# Mutating a minibinder against a sulfatase-modifying factor enzyme-like protein

The target was a sulfatase-modifying factor enzyme-like domain-containing protein, or possibly one domain of it, and the binder was a 64-residue minibinder.

Target sequence: MSILPVWLGLLLTLTAWAAPPDLVKIRAGSYRPFYQVVKRQRAVSYTISAFEVSRYPVTNGDYLEFVQARPQWRRSRTTRLFAEKGYLRHWNSDLQFDPSIRNSPVVNVSWFAARAYCRWRGGRLPSLDEWEYLAQASETRAQGLQQAEFRQKVLAWYGRPTPAKLPPVGSGFRNVYGVCDLYGSAWEWVEDFNTLLGTGESRADSALERELYCASGSVAGLDPEDYASYMRFAFRSSLRANYVVPNLGFRLARSK

Starting design: MKISELKKEFEKLVEFAEKIDDLLIIKKDLDHYLEDVDDPTEEEIKEFEEAQDKKIKEKEEREK

A model of the two together, with the target as the first chain:
Amino acid sequence: MSILPVWLGLLLTLTAWAAPPDLVKIRAGSYRPFYQVVKRQRAVSYTISAFEVSRYPVTNGDYLEFVQARPQWRRSRTTRLFAEKGYLRHWNSDLQFDPSIRNSPVVNVSWFAARAYCRWRGGRLPSLDEWEYLAQASETRAQGLQQAEFRQKVLAWYGRPTPAKLPPVGSGFRNVYGVCDLYGSAWEWVEDFNTLLGTGESRADSALERELYCASGSVAGLDPEDYASYMRFAFRSSLRANYVVPNLGFRLARSK
Amino acid sequence: MKISELKKEFEKLVEFAEKIDDLLIIKKDLDHYLEDVDDPTEEEIKEFEEAQDKKIKEKEEREK
């Protein structure tokens, strides 16, 4: 009977808790910010500095490593100021969830929790401008929202009810930069989610969806390319930093 | 929760901020934080808001 199997088990557990994120390098570029249209400002290109972003949203498996290392972020130990009562409600306990969601986006996390995760990984949340820049791209083009077919696909993704289990990361949409799940998955926190407009007070996705449809129809001259960005803007404006939502997760970014 | 507990937790929120824009987010939510307090008096609310504005301003000055 060999001692090696016991030692291999110990070595595997020690190395498993240190897995780094899978980051994609994004070159500097320009885009037209949607919010300049809403504020009736002169349309100008905005320059995005080069940055790194995680290929995938943060998963439940990734987040488990974090709450193991940072006990204050466990479901039972996080105060309501940092996350609402619903924090990690889809987990079974502080350290357990259905194994089928291990590789799915973590959701029911607050902006505070998402930022704390990113700091623990040596990064940050993406900015609004960074996320919106990435969201312009389709599977084949950097300016994918100029394609009518892609715009319709994007709007269909936002019109769907959130499934009980989000699909595994990397199983769906992948843009031309190699960034996965910007569409067809969870909504995502950004660093500056609520600095451009006043705070919304509604949390209901159905109420937000009705407002988006009405606002889209009532905003004369809104280009079809801007509809999805407008929906994200309205959703982000409805949030508070400690809110948790069953279809709201995040991903990691870093400055180059 | 008691307002004294909220005061302690709010100080942790302010210290969590890494930049001035984070404080703007926290400040926008001040009224929301009071929703967790059991039966606060008008005087307790006023004292809380004044103390939190002071803590935010102190943090802003340190970050400049």
């Amino acid at each position: 009977m060999s001692i090696l199997p016991v030692w291999l088990g110990l070595l595997l557990t020690l190395t498993a808790w240190a897995a780094p994120p899978d980051l994609v390098k994004i070159r500097a570029g320009s885009y037209r910010p949607f919010y300049q249209v809403v504020k009736r400002q002169r349309a100008v290109s905005y320059t995005i500095s080069a940055f790194e972003v995680s290929r995938y949203p943060v998963t439940n498996g990734d987040y488990l490593e974090f709450v193991q290392a940072r006990p204050q972020w466990r479901r039972s130990r996080t105060t309501r100021l940092f996350a609402e009562k619903g924090y990690l409600r889809h987990w079974n306990s502080d350290l357990q969830f259905d194994p089928s969601i291990r590789n799915s986006p973590v959701v029911n996390v607050s902006w505070f929790a998402a930022r704390a995760y990113c700091r623990w990984r040596g990064g940050r949340l993406p900015s609004l401008d960074e996320w919106e820049y990435l969201a312009q791209a389709s599977e084949t083009r950097a300016q994918g929202l100029q394609q009518a077919e892609f715009r319709q696909k994007v709007l269909a993704w936002y019109g769907r009810p959130t499934p009980a289990k989000l699909p595994p990361v990397g199983s769906g949409f992948r843009n031309v930069y190699g960034v996965c799940d910007l569409y067809g998955s969870a909504w995502e926190w950004v660093e500056d989610f609520n600095t451009l407009l006043g705070t919304g007070e509604s949390r209901a996705d159905s109420a937000l969806e009705r407002e988006l449809y009405c606002a889209s129809g009532s905003v004369a001259g809104l280009d079809p390319e801007d509809y999805a960005s407008y929906m994200r803007f309205a959703f982000r404006s409805s949030l508070r930093a400690n809110y948790v939502v069953p279809n709201l997760g995040f991903r990691l970014a870093r400055s180059k | 929760m008691k307002i004294s507990e909220l005061k302690k937790e709010f100080e942790k929120l302010v210290e969590f901020a890494e930049k001035i824009d984070d404080l703007l987010i926290i400040k926008k939510d001040l009224d929301h934080y009071l929703e967790d307090v059991d039966d606060p008096t008008e005087e307790e609310i006023k004292e809380f808001e004044e103390a939190q504005d002071k803590k935010i301003k102190e943090k802003e000055e340190r970050e400049k």

The site combined a target loop bearing T79, R80, L81 and F82 with a helix bearing W111, F112, R115 and R119, while R240 and N242 came from another loop. It thus offered both hydrophobic side chains and positive charge. The binder faced it with its first two helices and the loop between them.

Every structure and effect described here came from a computed prediction, not from measurement.

## D to Y at position 22

When D was changed to Y at position 22, predicted binding became much looser, and the variant was dropped. D22, in the binder's second helix, had lain against target W111 and formed a salt bridge with R115, though close to the like-charged E191. The variant could not be placed with confidence, possibly because tyrosine lacked the charge to pair with R115 and needed more room.

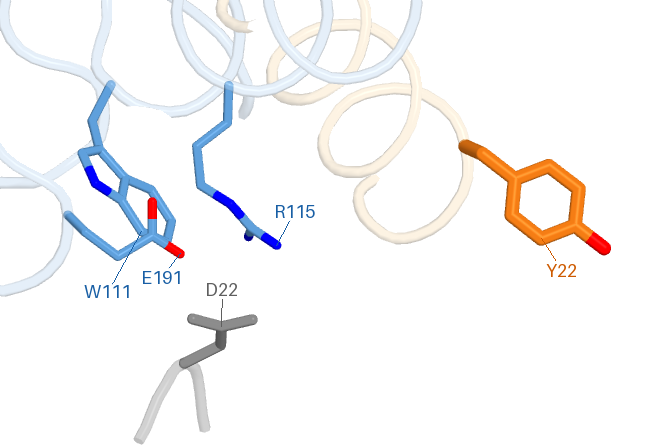
D to Y at position 22, overlaid on the earlier pose, with the old side chain gray, the new one orange and target W111, R115 and E191 blue. Throughout, dashed lines are the polar contacts of just the one model drawn; some don't hold up in repeat predictions, and the text doesn't count them.

## K to Y at position 19 and I to L at position 25

The pairing of K to Y at position 19 with I to L at position 25 greatly improved predicted binding, and both were carried forward. In the binder's loop, K19 had formed a salt bridge with target E191, whereas Y19 rested against R119; an aromatic ring is a good partner for arginine's flat end. In the second helix, I25 had touched target W111 and F193, while L25 touched W111 and F112.

The whole pose also shifted. Binder E9 left target T79 and paired with R80, E18 left R119 and paired with R70, and A17 met F82. Neither mutation could be credited alone.

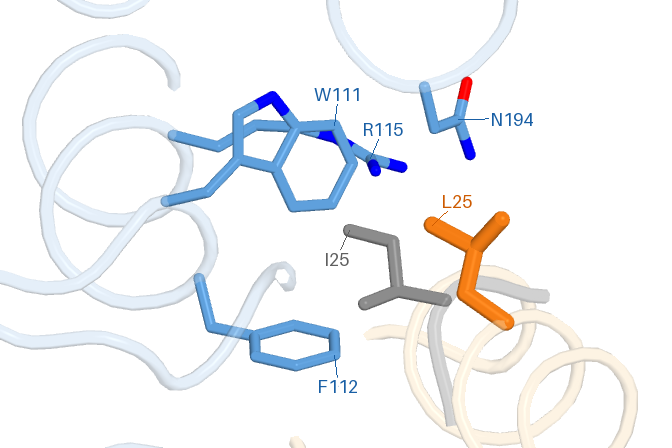
I to L at position 25, with the old binder overlaid on the new pose, near target W111, F112, R115 and N194.

## Y to D at position 33 and E to L at position 35

Following Y to D at position 33 and E to L at position 35, the target was predicted to be bound far less well than by the best design so far. Neither mutation was kept, and no reliable pose emerged. Binder Y33 had lain against target L81 and N242 and hydrogen-bonded to the L81 backbone, whereas E35 only grazed R240. Losing the tyrosine seemed the likelier cause, though this was not isolated.

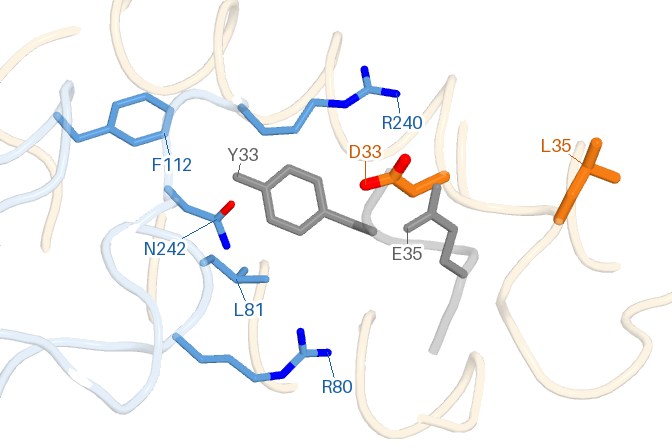
Y to D at position 33 and E to L at position 35, overlaid on the earlier pose, near target R80, L81, F112, R240 and N242.

## D to V at position 22 and I to V at position 26

With D to V at position 22 and I to V at position 26, modelled binding loosened sharply, and both were discarded. Binder D22 had by now settled against target F82 and F112, still paired with R115, and I26 touched L81, F82 and F112. The variant's placement was uncertain. One valine removed a charge and the other shortened a hydrophobic side chain, so either could have done harm.

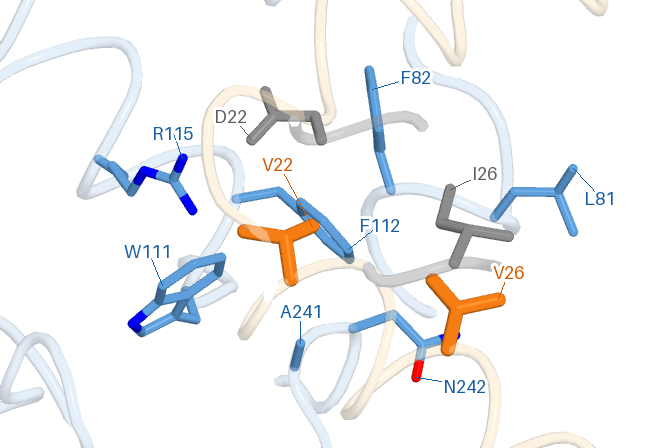
D to V at position 22 and I to V at position 26, overlaid on the earlier pose, near target L81, F82, W111, F112, R115, A241 and N242.

## A to L at position 17

The mutation of A to L at position 17 greatly worsened predicted binding and was not retained. The methyl group of A17, in the binder's loop, had sat against target F82. Leucine ordinarily suits an aromatic neighbour, but the lack of a credible pose suggested too little room for it here.

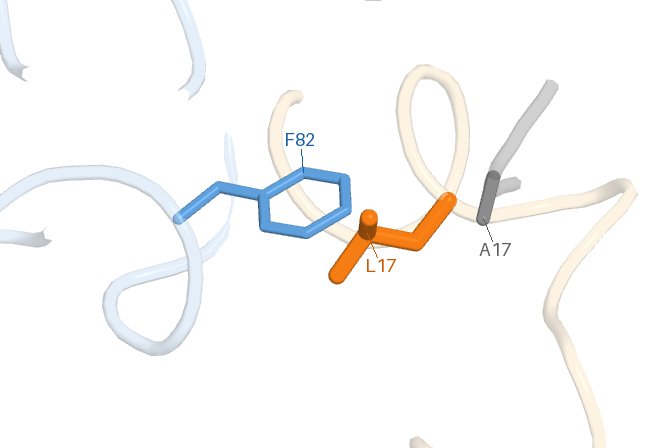
A to L at position 17, overlaid on the earlier pose, beside target F82.

## I to H at position 26

After I was changed to H at position 26, the target was expected to be held far more weakly, so isoleucine stayed. Binder I26 had nestled among target L81, F82 and F112. The variant found no dependable pose, plausibly because a flat, polar ring was a poor match for that hydrophobic cluster.

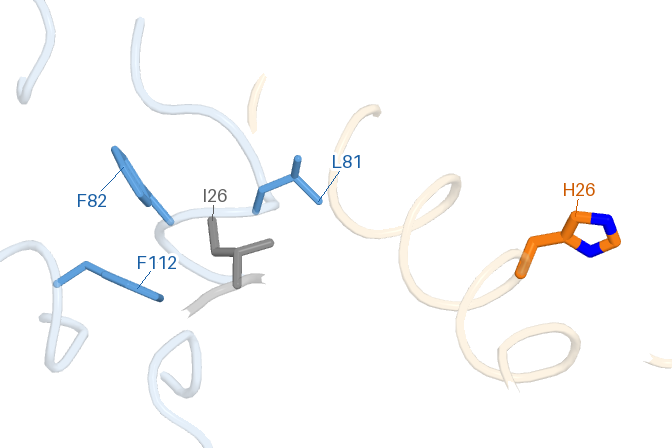
I to H at position 26, overlaid on the earlier pose, among target L81, F82 and F112.

## A to I at position 17 and Y to W at position 33

Introducing A to I at position 17 and Y to W at position 33 gave much looser predicted binding, and the pair was set aside. Both enlarged binder side chains already touching the target, A17 at F82 and Y33 at L81 and N242. No trustworthy pose resulted. The earlier leucine result made crowding at position 17 plausible, without clearing the tryptophan.

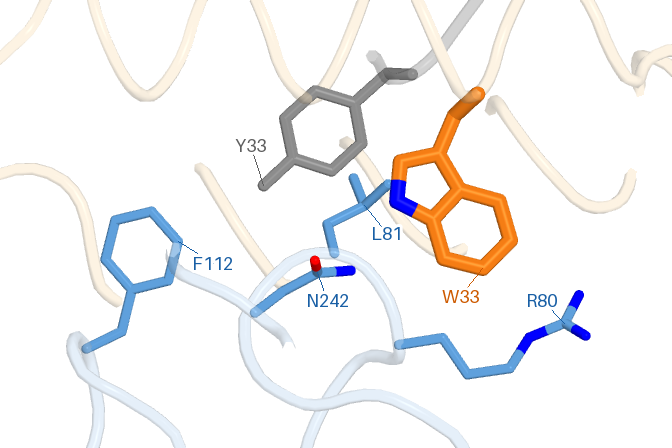
Y to W at position 33, near target R80, L81, F112 and N242.

## E to S at position 9

Changing E to S at position 9 worsened modelled binding by a wide margin, and glutamate was retained. E9, in the binder's first helix, had lain along target R80 and L81 and formed a salt bridge with R80. Serine kept only the L81 contact, which suggested that glutamate's reach, its charge or both were needed.

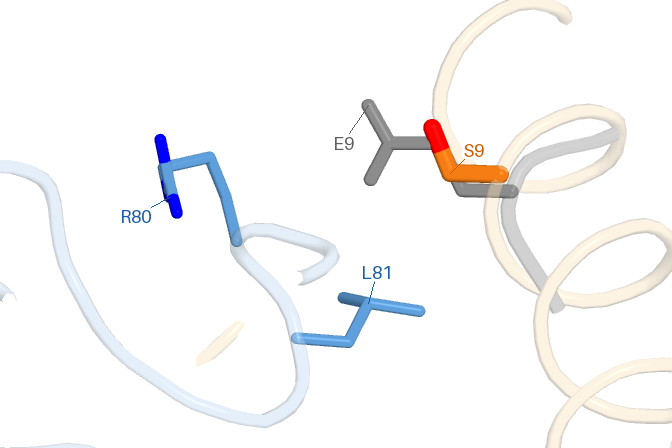
E to S at position 9, beside target R80 and L81.

## F to N at position 10 and F to L at position 16

Following F to N at position 10 and F to L at position 16, predicted binding fell far below that of the best design so far, and neither was adopted. Binder F10 had touched target L81, and F16 had touched Q72 and F82. The variant could not be positioned reliably. A polar asparagine may have suited L81 poorly, but the effects of the two mutations were inseparable.

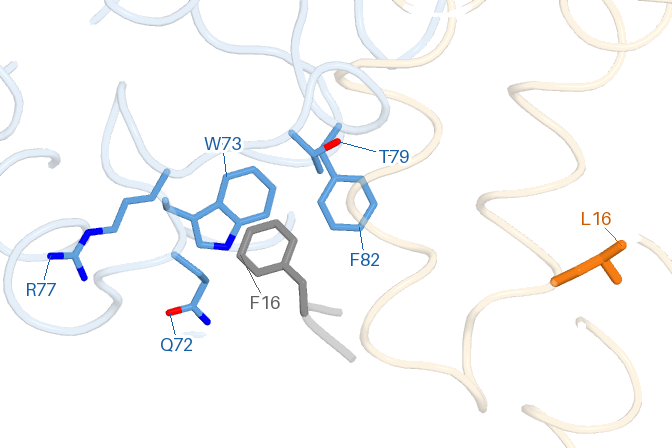
F to L at position 16, overlaid on the earlier pose, near target Q72, W73, R77, T79 and F82.

## D to M at position 22

When D became M at position 22, computed binding was much looser, with no convincing pose, and aspartate stayed. Methionine might have seemed suited to target F82 and F112, but it could not replace the salt bridge with R115. Aromatic, branched and flexible replacements had now all fared badly, pointing to a need for a compact negative charge.

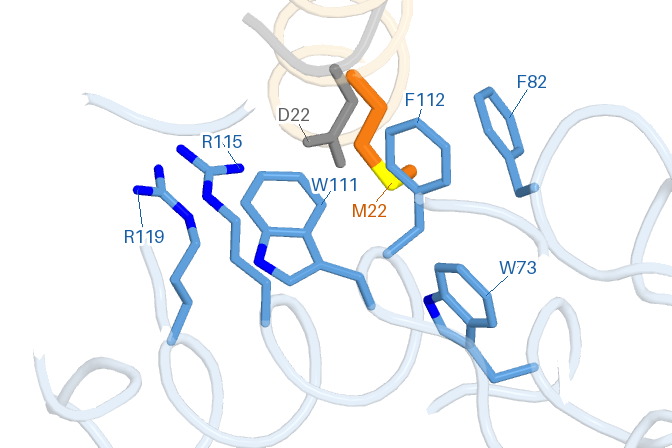
D to M at position 22, near target W73, F82, W111, F112, R115 and R119.

## E to V at position 18

The mutation of E to V at position 18 worsened predicted binding and was dropped. E18, in the binder's loop, had formed a salt bridge with target R70, while valine made no lasting contact. Binder D29 gained contact with target R240, but E9 lost R80 and A17 lost F82, so the charge pair may have helped seat neighbouring parts of the binder.

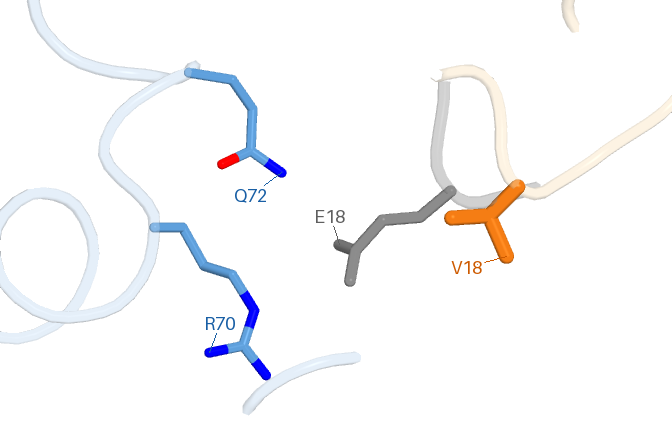
E to V at position 18, near target R70 and Q72.

## L to M at position 13 and D to V at position 29

After L to M at position 13 and D to V at position 29, the target was predicted to be bound far more weakly, and both were discarded. Binder L13 had touched target L81 and F82, and D29 had formed a salt bridge with R240. The variant's pose was unresolved. A longer side chain at 13, the missing charge at 29 or both could have been responsible.

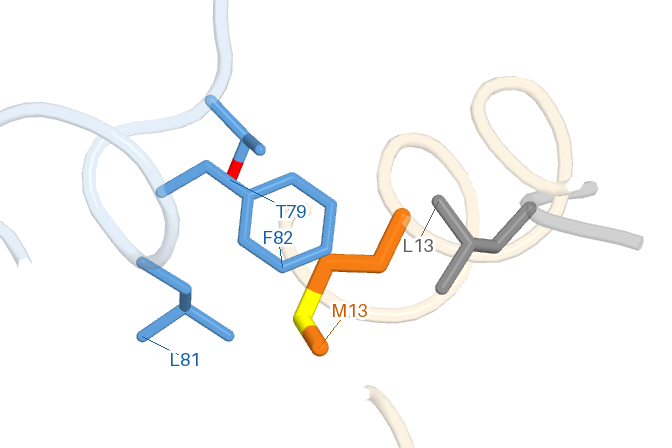
L to M at position 13, near target T79, L81 and F82.

## L to I at position 25 and Y to W at position 33

With L to I at position 25 and Y to W at position 33, modelled binding loosened, and the variant was not kept. Binder I25 touched target W111 and F112, as leucine had. W33 still met target L81 and N242 but lacked tyrosine's hydrogen bond to the L81 backbone. Binder H32 also lost its hydrogen bond to target N242 and its contact with Y243, and E9 left L81. These losses hinted that the larger ring disturbed the fit, though it was never tested alone.

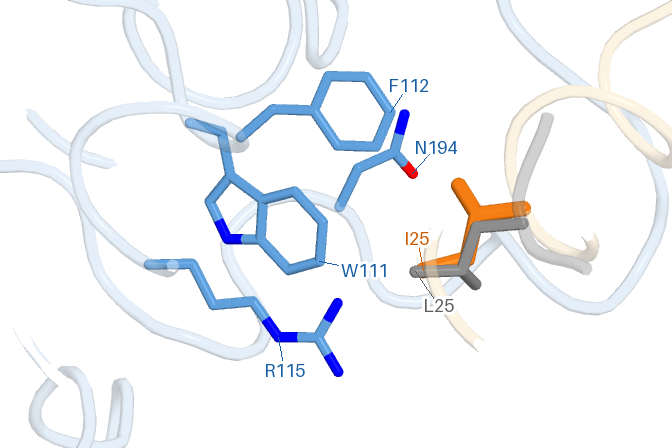
L to I at position 25, near target W111, F112, R115 and N194.

## E to N at position 18

Changing E to N at position 18 worsened predicted binding, so glutamate remained. The shorter, neutral asparagine gave up the salt bridge with target R70 and merely brushed Q72. Polarity alone was apparently no substitute for the charge.

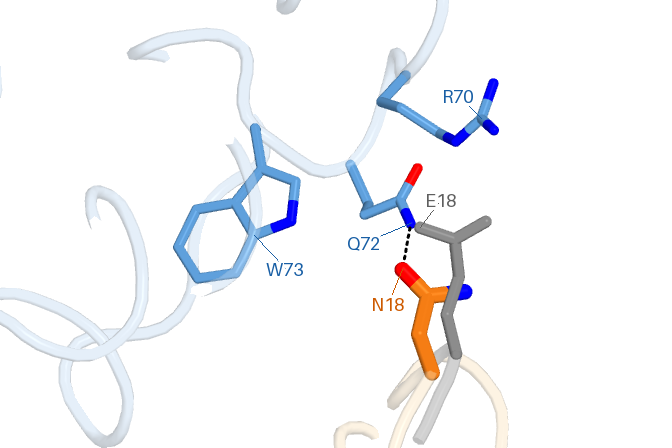
E to N at position 18, near target R70, Q72 and W73.

## F to Q at position 16 and L to I at position 25

Following F to Q at position 16 and L to I at position 25, the target was predicted to be bound better than by the best design so far, and both were carried forward. Binder F16 had touched target Q72 and F82. Glutamine left F82, kept Q72 and hydrogen-bonded to the T79 backbone, which a phenyl ring cannot do. I25, the starting residue restored, kept target W111 and F112. Meanwhile binder E9 traded its salt bridge with target R80 for a hydrogen bond to T79. Glutamine's new bond was a plausible source of the gain, but neither mutation was isolated.

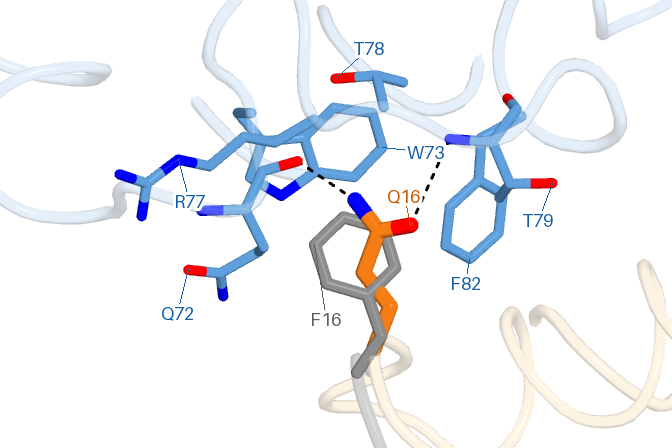
F to Q at position 16, near target Q72, W73, R77, T78, T79 and F82.

## E to K at position 18

When E was changed to K at position 18, expected binding became looser, and the mutation was dropped. Lysine put a positive charge beside target R70, where glutamate had formed a salt bridge. Since valine and asparagine had also fared worse, the lost attraction was a likelier common cause than repulsion.

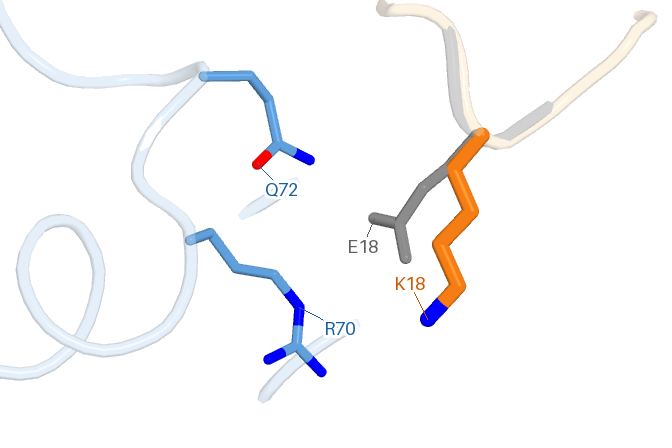
E to K at position 18, near target R70 and Q72.

## D to M at position 21

The mutation of D to M at position 21 worsened computed binding and was not adopted. D21, early in the binder's second helix, had formed salt bridges with target R115 and R119, whereas methionine found no stable partner. A new contact between binder I25 and target L197 apparently did not make up for the lost charge pairing.

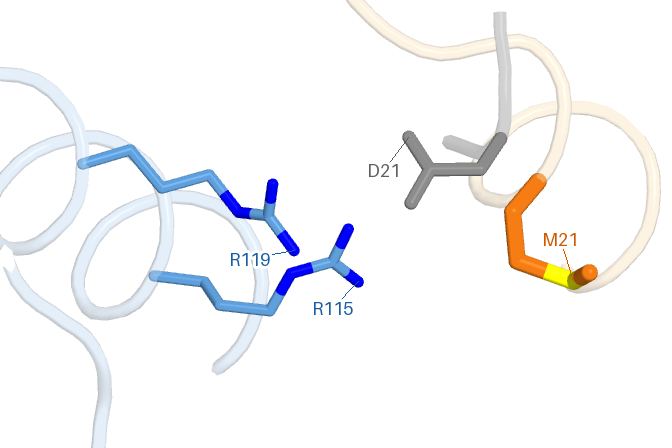
D to M at position 21, beside target R115 and R119.

## L to A at position 13

After L was changed to A at position 13, the target was predicted to be bound better than by the best design so far, and the mutation was kept. L13, in the binder's first helix, had touched target T79, L81 and F82; alanine retained only L81 and F82. The contacts alone did not explain the gain, though a smaller side chain may have let the helix sit more comfortably against the target loop.

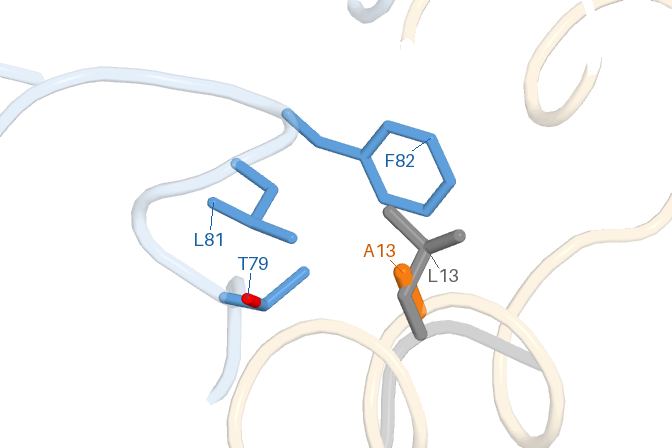
L to A at position 13, near target T79, L81 and F82.

## The final design

This last variant was the best overall, with a confidently modelled interface and far better predicted binding than the start. Its net mutations were L to A at position 13, F to Q at position 16 and K to Y at position 19. In this model, binder Q16 hydrogen-bonded to the backbone of target R77 instead of T79.

Final sequence: MKISELKKEFEKAVEQAEYIDDLLIIKKDLDHYLEDVDDPTEEEIKEFEEAQDKKIKEKEEREK

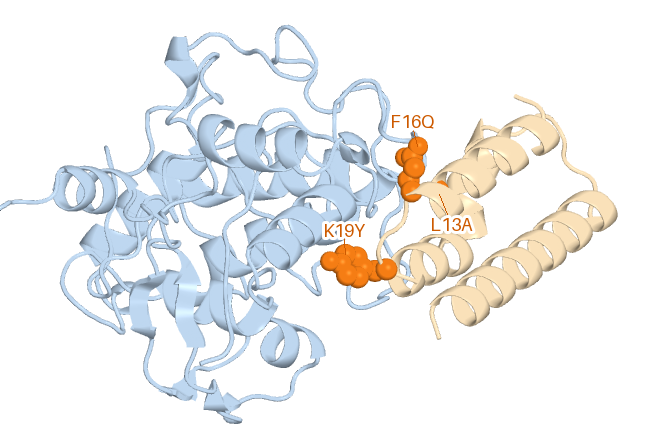
The whole final complex, with the target pale blue, the binder pale orange and side chains that differ from the start as orange spheres.

## What the target wants from a binder

The predictions favored close-fitting hydrophobic side chains over target L81, F82, W111 and F112, supplied by binder F10, A13, A17, I25 and I26. Alanine was preferred to leucine at both 13 and 17, and isoleucine to histidine at 26, while leading designs held either isoleucine or leucine at 25.

Around this patch, they favored acidic binder residues facing the target's arginines: E18 at R70, D21 at R115 and R119, D22 at R115 and, less certainly, D29 at R240. Position 9 preferred glutamate to serine, whether it paired with target R80 or hydrogen-bonded to T79.

Binder Q16 and Y33 reached the backbone of the target loop, and Y19 lay against target R119, although these were only ever changed alongside other positions. Binder H32 hydrogen-bonded to target N242 but was never varied. The changes to avoid, by these predictions, were removing the acidic side chains, adding bulk at 17, putting a polar ring at 26 and probably giving up the tyrosine at 33.